Target, the plasmid maintenance system killer protein from Bacillota (possibly one domain of it): MEVRYKTKKLKKICENFQLAQKEFGQDIAKKLFQRLNELKAAKSLYDISRLPATGFHKLEGSRKGQYAVYLVHPFRLVFKPITISENQTQDEIDLSKIVIIQIEEVIDYHGKEKR

Starting binder, a nanobody, with residues numbered straight along the chain as shown: QVQLQESGGGLVQPGGSLRLSCAASGFTFSDYLMRWYRQAPGEEREFVAFISLSGAITNYADSVKGRFTISRDNGKNTLYLQMNSLKPEDTAVYFCVAHRLFGDKSWGQGTQVTVSS

In silico complex, binder last:
């Protein structure tokens, strides 16, 4: 797939392993680059959804319309589709039609405990 | 041994500002990912903010985005939280948290922030 980046800073980190390692340490940086390589090699987001080890899932709430894959717990890589046919999701999302994504951020998913 | 000491809490009116500090010792501060958590009475601990090793990457809980700023000074072994536009809902004990990726989290003692008229 074509992979884009939300910011120049994020692009620099995601395109330079030494910068990623400097920001997150070696193990997160290795996994980040593994996930980016998988995303770039996939024909569509459907292919990613078939890789259980990625932990691919939809996000909810304020991040509705975004997706994530696991890095090293509790970190996740968040991205969103960038498609001409975004309105083709009016009934349901066809992952096989998603061929361009934008990386939004690397997040620490230690959010509020639900109970 | 990891030691974390928060300071800068207090009583403030709605719309006010506070700056929390967390002094760190007993470990190589620049090797630790850092977080702020908070806990209101009768609530579970809630994530507030995260900062990467050099500080180049940050993220925030939705409830504090645009109002709070996490930063760190690795030369002074200190983590900061600048809190602006404070609301009564921000009243809580705020905790500094140091995390090694494959290690345990280390928690500070907390500092009380109270937002009321």
């Amino acid at each position: 797939m074509e992979v884009r980046y939300k910011t120049k800073k994020l692009k620099k980190i995601c395109e330079n392993f030494q910068l990623a390692q400097k920001e997150f340490g070696q193990d997160i940086a290795k996994k980040l680059f593994q996930r980016l390589n998988e995303l770039k090699a996939a024909k569509s987001l459907y292919d990613i959804s078939r890789l259980p080890a990625t932990g691919f899932h939809k996000l909810e709430g304020s991040r509705k319309g975004q997706y994530a894959v696991y890095l090293v717990h509790p970190f996740r890589l968040v991205f969103k589709p960038i498609t001409i046919s975004e309105n083709q999701t009016q009934d349901e999302i066809d992952l096989s039609k998603i061929v361009i994504i934008q990386i939004e951020e690397v997040i620490d998913y230690h959010g509020k405990e639900k109970r | 041994q990891v030691q974390l000491q928060e300071s800068g809490g207090g009583l403030v009116q709605p719309g006010g500002s506070l700056r929390l500090s967390c002094a760190a010792s007993g470990f190589t501060f620049s090797d630790y990912l850092m977080r702020w958590y908070r806990q209101a009475p009768g609530e579970e601990r809630e994530f507030v903010a995260f900062i990467s090793l050099s500080g180049a990457i940050t993220n925030y809980a939705d409830s504090v985005k645009g109002r709070f700023t996490i930063s760190r000074d690795n030369g002074k072994n200190t983590l900061y939280l600048q809190m602006n536009s404070l609301k009564p809902e921000d009243t809580a004990v705020y905790f500094c948290v140091a995390h090694r990726l494959f290690g345990d989290k280390s928690w500070g003692q907390g500092t009380q922030v109270t937002v009321s008229s």

The structures and the outcomes below are all computed, not measured, so any "binding effect" here is a computer's prediction.

### Trial 1: F50->M / N59->L / H99->Y

The first candidate made three changes to the starting design. F50 and N59 sit in CDR2, H99 in CDR3. F50 packed against the target's F75 and D108. The side chain of N59 hydrogen-bonded to the backbone of V106 and lay against I107. H99 only grazed P74.

F50->M / N59->L / H99->Y vs. the starting design (predicted binding): large advantage to the starting design, which stayed the best design so far.

No reliable placement came out for the new side chains, so their contacts can't be read. One likely factor is that leucine can't make the hydrogen bond N59 made, but with three changes at once the blame can't be divided.

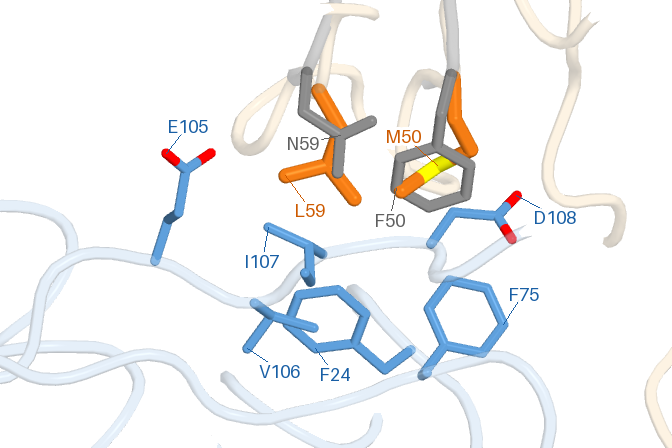
Close-up of N59->L and F50->M, with old side chains in gray, new ones in orange and target residues, including F75, V106 and D108, in blue. In every panel, a dashed line is a polar contact in that particular model; the text counts only contacts that most of the models share.

### Trial 2: L33->I / S52->I / L101->N

This candidate touched all three loops. L33 in CDR1 packed on F75. S52 in CDR2 hydrogen-bonded to E23 and packed on it. L101 in CDR3 lay against D27, I28 and V72.

L33->I / S52->I / L101->N, applied to this binder, yielded a much looser predicted binder of the target. The starting design was kept.

The model gave no dependable view of the new contacts. A plausible reason is mismatched polarity: isoleucine can't hydrogen-bond to E23 through its side chain, and asparagine is a polar group facing I28 and V72. Nothing here separates those effects.

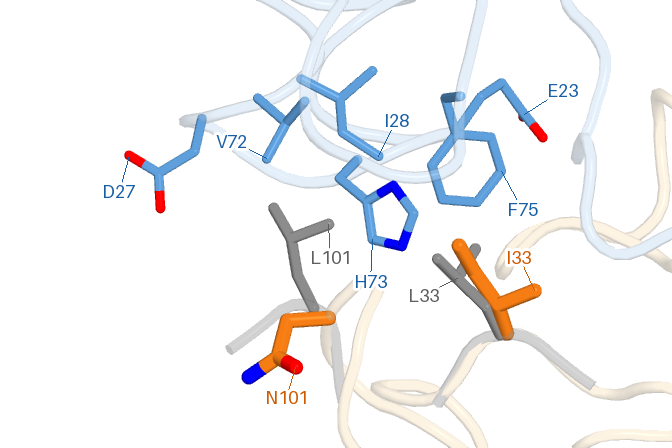
Close-up of L101->N and L33->I, the variant laid onto the earlier design's pose, with target residues including D27, I28, V72 and F75.

### Trial 3: H99->R

A single change in CDR3. H99 had very little to do at the interface, just a marginal touch on the target's P74.

It seems that H99->R, when placed in the best design so far, is unfavorable to predicted binding. The loss was plain, and H99 stayed.

The arginine's position wasn't predicted with confidence. With so little contact to lose in the first place, the contacts don't explain this result.

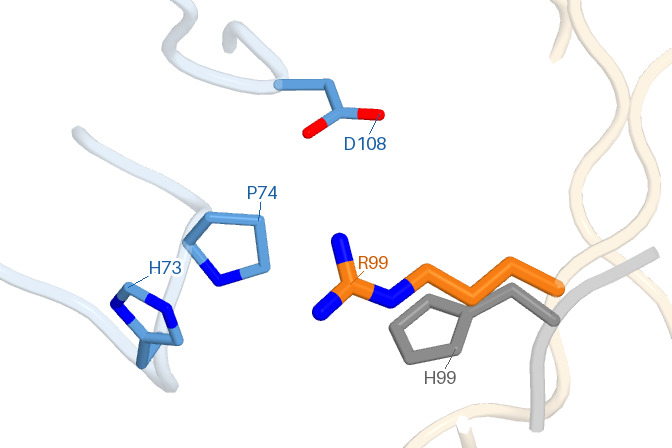
Close-up of H99->R, with target residues H73, P74 and D108.

### Trial 4: N59->R

Back to CDR2, this time changing N59 alone. Its side chain hydrogen-bonded to the backbone of V106, and it packed on I107.

N59->R left the predicted hold of the binder on the target looser than in the best design so far, by a plain margin. N59 was retained.

Where the arginine would go is uncertain. Arginine can hydrogen-bond too, so the likelier problem is size: a much longer side chain may not fit where a compact asparagine did.

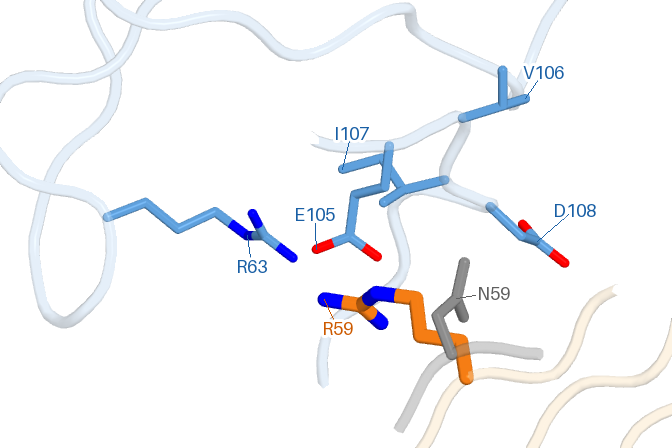
Close-up of N59->R, with target residues including V106, I107 and D108.

### Trial 5: L33->I / S54->N / L101->Y

Here L33 again packed on F75, and L101 on D27, I28 and V72. The third position, S54 in CDR2, hydrogen-bonded to E23.

Against the best design so far, L33->I / S54->N / L101->Y was predicted to leave a poorer binder, plainly so. None of the three changes was carried forward.

The new arrangement couldn't be pinned down. Tyrosine is bulkier and more polar than leucine, which may suit the I28 and V72 surface less well, but the other two changes could be just as responsible.

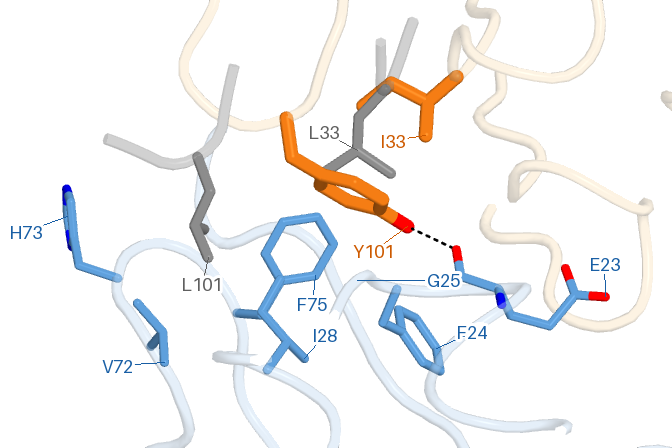
Close-up of L101->Y and L33->I, with target residues including F24, I28, V72 and F75.

### Trial 6: F50->H

This candidate changed only F50, the CDR2 phenylalanine packed on F75 and D108.

F50->H vs. the best design so far (predicted binding): large advantage to the best design so far, so F50 remained.

No trustworthy contacts were available for the histidine. Histidine is smaller and more polar than phenylalanine, so it probably gives F75 a poorer greasy partner. Being able to interact with D108 in principle evidently didn't make up for that in the prediction.

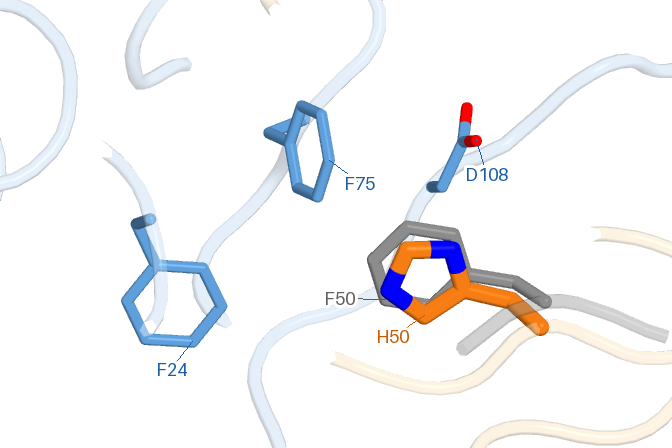
Close-up of F50->H, with target residues F24, F75 and D108.

### Trial 7: R35->K

R35 sits in CDR1, where it packed on the target's D108 and formed a salt bridge with it. Lysine keeps the positive charge.

R35->K, applied to this binder, yielded a looser predicted binder of the target. The drop was plain, and R35 stayed in place.

The lysine's contacts weren't resolved. Since the charge is the same, charge alone doesn't seem to be enough; arginine's larger, flatter charged group probably suits D108 better.

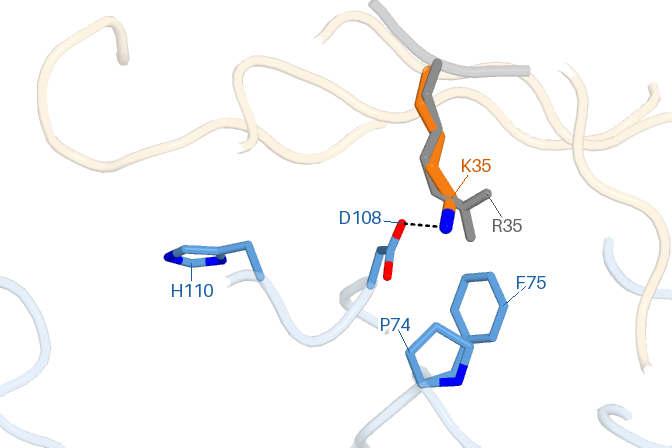
Close-up of R35->K, with target residues including D108, F75 and H110.

### Trial 8: S52->R / G55->S / K105->H

S52 hydrogen-bonded to E23 and packed on it. Its CDR2 neighbor G55 came only marginally close to E23, and K105 in CDR3 came only marginally close to H110.

It seems that S52->R / G55->S / K105->H, when placed in the best design so far, is strongly unfavorable to predicted binding. The starting residues were kept at all three positions.

The prediction didn't settle on a usable pose. On paper, arginine's charge could attract E23, but its bulk may be too much where a small serine sat. The trio can't tell us which change did the damage.

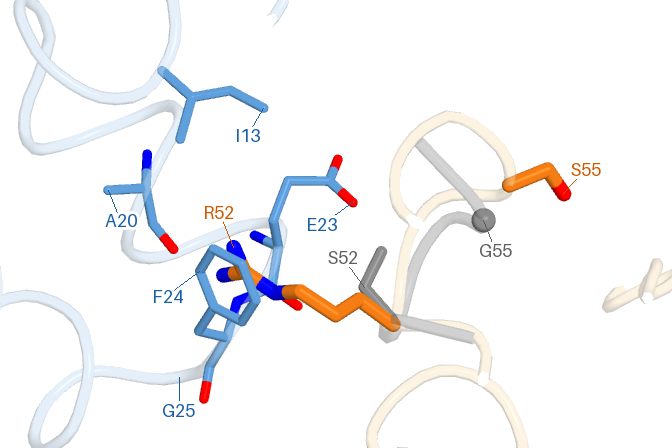
Close-up of S52->R and G55->S, the variant laid onto the earlier design's pose, with target residues including E23 and F24.

### Trial 9: G55->A / I57->S / K105->Y

G55 and K105 came up again, each with only a marginal touch on the target (E23 and H110 respectively). The new position was I57 in CDR2, which packed on I13 and F24.

G55->A / I57->S / K105->Y left the predicted hold of the binder on the target plainly looser. The best design so far was unchanged.

No firm contacts could be read for the replacements. Serine is small and polar, so it likely covers I13 and F24 less well than isoleucine did, though the other two changes may have contributed.

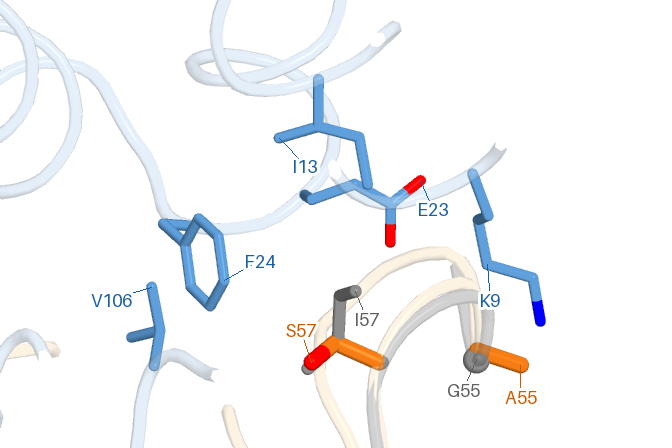
Close-up of I57->S and G55->A, the variant laid onto the earlier design's pose, with target residues including I13, E23 and F24.

### Trial 10: L53->I

L53 is in CDR2. Its backbone hydrogen-bonded to the backbone of E23, and it also packed on E23.

Against the best design so far, L53->I was predicted to leave a poorer binder, by a plain margin. L53 was kept.

The isoleucine's placement was too uncertain to interpret. The two residues are the same size and equally greasy, and the contacts don't explain why swapping them should matter.

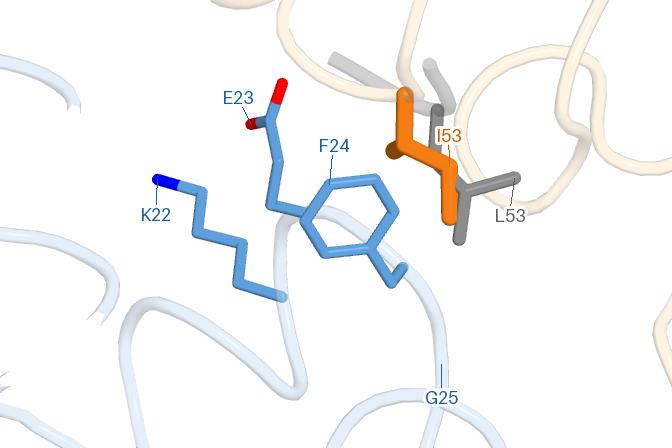
Close-up of L53->I, with target residues K22, E23, F24 and G25.

### Trial 11: F102->Y

F102, in CDR3, packed on the target's D27 and V72. Tyrosine keeps the aromatic ring and adds a hydroxyl group.

F102->Y vs. the best design so far (predicted binding): plain advantage to the variant. Y102 was carried forward.

Y102 kept the packing on D27 and V72 and gained a hydrogen bond to D27, which is the likely reason for the gain. Elsewhere, S54 and G55 picked up backbone hydrogen bonds to E23, S54 also packed on K22, and L101 lost its contact with D27.

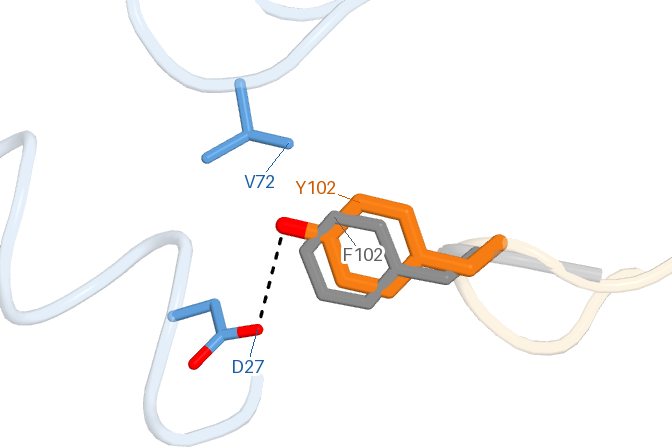
Close-up of F102->Y, with target residues D27 and V72.

### Trial 12: A56->D

Built on the Y102 design, this candidate changed A56 in CDR2. A56 made a backbone hydrogen bond to E23 and packed on it.

A56->D, applied to this binder, yielded a plainly looser predicted binder of the target. A56 stayed.

D56 kept the backbone hydrogen bond and touched K9 as well as E23, while G55 lost its own backbone bond to E23. The likely trouble is charge: an acid now sat close to the acidic E23, and being near K9 apparently didn't compensate.

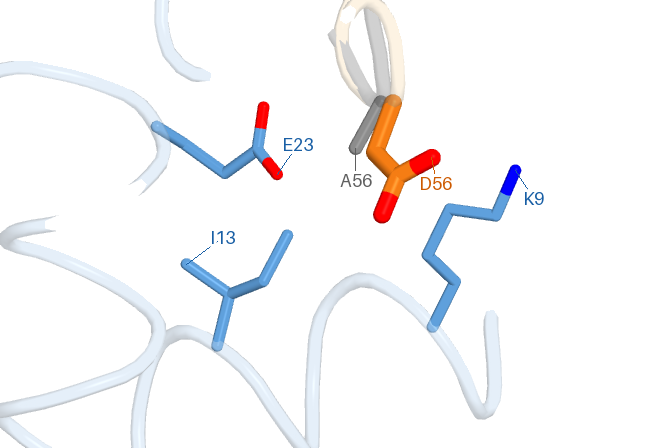
Close-up of A56->D, with target residues K9, I13 and E23.

### Trial 13: L101->F

L101 in CDR3 packed on I28 and V72 in the best design so far. This candidate tried a larger greasy side chain there, with no other change.

It seems that L101->F, when placed in the best design so far, is strongly unfavorable to predicted binding. L101 was retained.

The phenylalanine had no well-defined position. As it is just as greasy as leucine, excess size is the likelier problem.

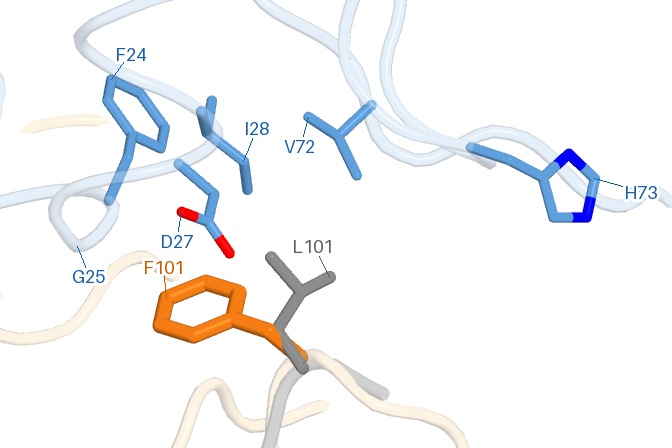
Close-up of L101->F, with target residues including D27, I28 and V72.

### Trial 14: S54->G / A56->L / H99->K

In the Y102 design, S54 packed on K22 and made a backbone hydrogen bond to E23. A56 packed on E23 and made a backbone bond to it too. H99 had no steady contact with the target.

S54->G / A56->L / H99->K left the predicted hold of the binder on the target much tighter. All three changes were carried forward together.

G54 kept the backbone bond but lost the K22 contact. L56 kept its backbone bond and now packed on K9, I13, L19 and E23. K99 still had no steady contact, while S52 reached F24 and L101 reached F75. The extra greasy surface of L56 against I13 and L19 is a reasonable explanation, but the three changes were never tested apart.

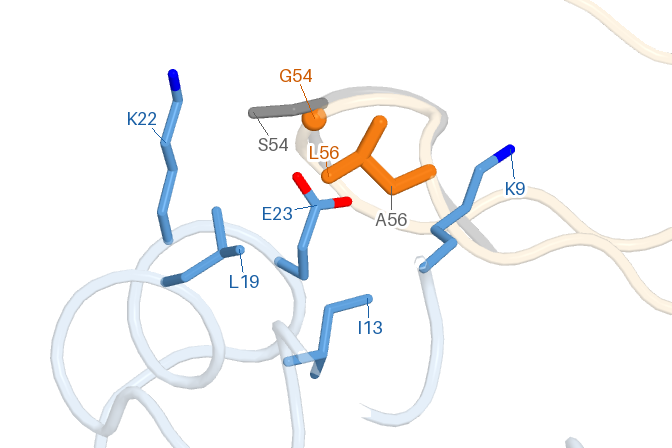
Close-up of A56->L and S54->G, with target residues including K9, I13, L19 and E23.

### Trial 15: K105->A

K105, in CDR3, made no steady contact with the target in the best design so far. This candidate cut it back to alanine.

Against the best design so far, K105->A was predicted to leave the binder essentially unchanged. The lysine was kept.

A105 had no steady contact either, which fits a side chain that contributes little at the interface.

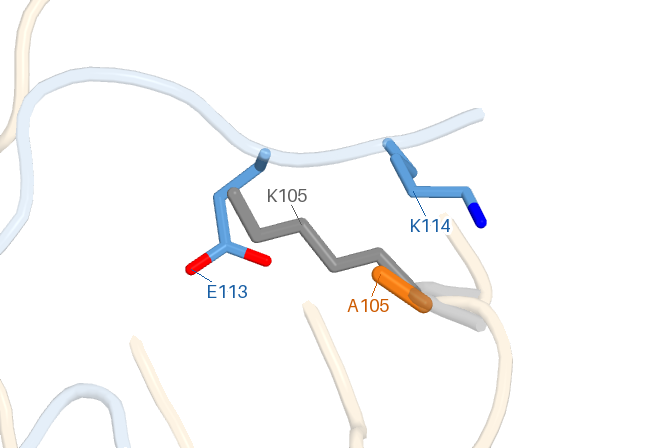
Close-up of K105->A, with target residues E113 and K114.

### Trial 16: L33->F

L33 in CDR1 packed on F75. Here it became phenylalanine, on top of the four changes already kept.

L33->F vs. the best design so far (predicted binding): plain advantage to the variant. F33 was carried forward.

F33 packed on F24 and I28 as well as F75, while F50 gave up a contact with F24. The larger aromatic side chain probably helps by covering more of this greasy patch.

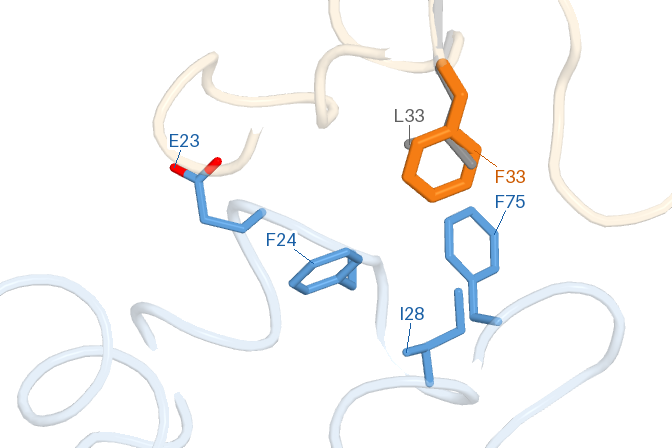
Close-up of L33->F, with target residues E23, F24, I28 and F75.

### Trial 17: F33->R / L53->H / L101->S

This candidate changed F33, packed on F24, I28 and F75; L53, packed on E23 and F24 with its backbone-to-backbone bond to E23; and L101, packed on I28, V72 and F75.

F33->R / L53->H / L101->S, applied to this binder, yielded a far looser predicted binder of the target. All three original residues stayed.

The new contacts couldn't be assigned. Three greasy side chains were replaced by polar or charged ones around F24, I28 and F75, which is a likely cause, though the share of each is unknown.

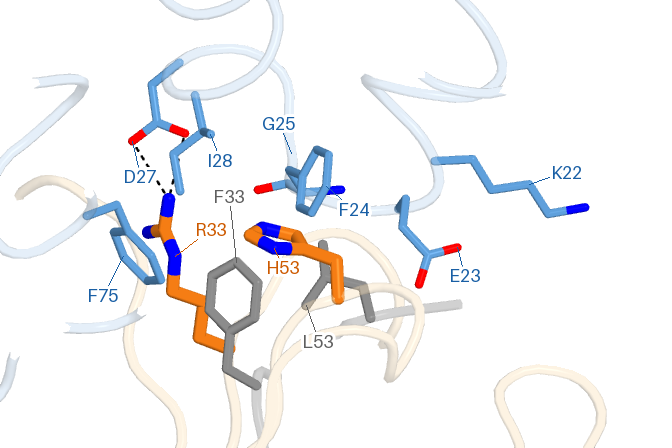
Close-up of F33->R and L53->H, with target residues including E23, F24, I28 and F75.

### Trial 18: I57->M

I57 in CDR2 packed on I13 and F24. Methionine is also greasy, but longer and more flexible.

It seems that I57->M, when placed in the best design so far, is inconsequential for predicted binding. I57 was kept.

M57 held on to I13 and F24 and added L10. The similar greasy character probably explains the tie, and the extra contact brought no visible gain.

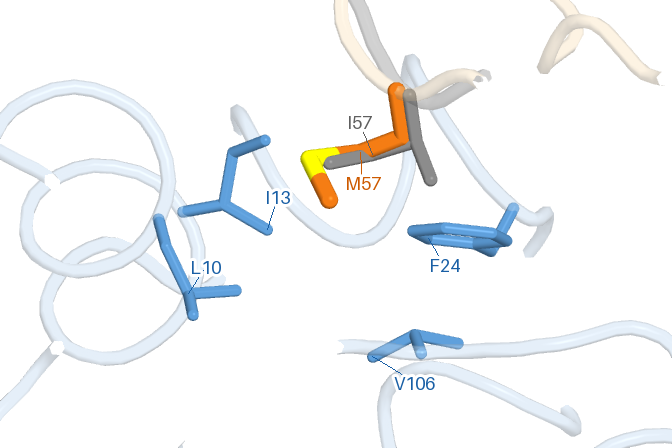
Close-up of I57->M, with target residues L10, I13, F24 and V106.

### Trial 19: L53->R

L53 came up once more, now on its own in the improved design, packing on E23 and F24 and bonded backbone-to-backbone with E23.

L53->R left the predicted hold of the binder on the target about as it was. The change was not adopted.

R53 kept all of those contacts, which probably accounts for the tie. L56 gained packing on K9, and S52 lost its contact with F24. Arginine's positive charge near E23 gave no clear predicted advantage.

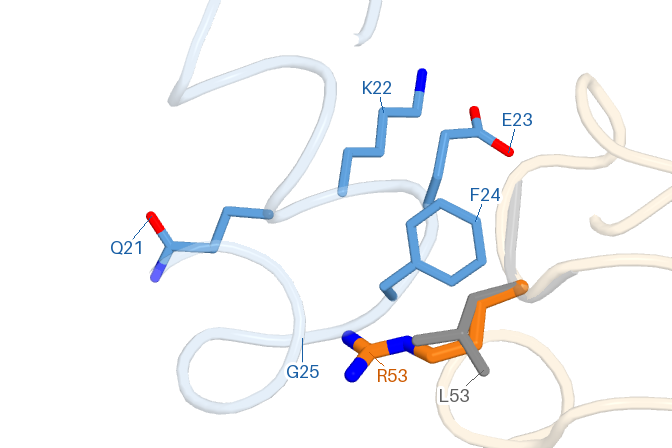
Close-up of L53->R, with target residues including E23 and F24.

### The best design overall

The best design overall is the one reached with L33->F. It carries L33->F / S54->G / A56->L / H99->K / F102->Y, and its predicted binding is far better than that of the starting design.

Final binder: QVQLQESGGGLVQPGGSLRLSCAASGFTFSDYFMRWYRQAPGEEREFVAFISLGGLITNYADSVKGRFTISRDNGKNTLYLQMNSLKPEDTAVYFCVAKRLYGDKSWGQGTQVTVSS

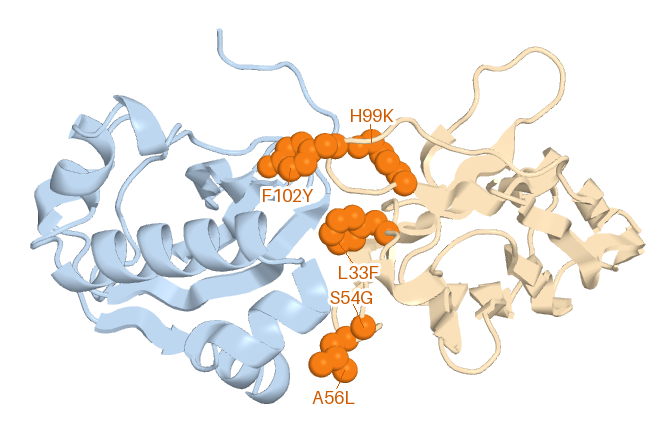
The whole final complex, with the target in pale blue, the binder in pale orange and the side chains that differ from the start as orange spheres.

### What this target wants from a binder

The predictions favor a greasy center with well-placed polar contacts around it. Position 33 favors phenylalanine over leucine, against F24, I28 and F75. Position 50 favors phenylalanine; histidine alone was far worse. Position 101 favors leucine: phenylalanine alone was far worse, and the polar replacements appeared only in losing groups. Position 57 accepts isoleucine or methionine against I13 and F24.

Around that center, the predictions favor arginine at 35 for D108, with lysine a poorer substitute. They favor asparagine at 59 for the backbone near V106, and tyrosine at 102, which adds a hydrogen bond to D27.

E23 is met largely by the CDR2 backbone, so that loop's shape probably matters. Avoid an acid at 56. Leucine there looks promising, but it arrived together with G54 and K99, so its own share is unproven. Serine at 52 was replaced only in losing groups, which makes keeping it the cautious choice. At 53, isoleucine lost in the starting design while arginine tied in the improved one, so no simple rule holds.

Position 105 tolerates alanine and seems to matter little. Position 99 is unclear: arginine alone hurt, yet lysine was part of a winning group.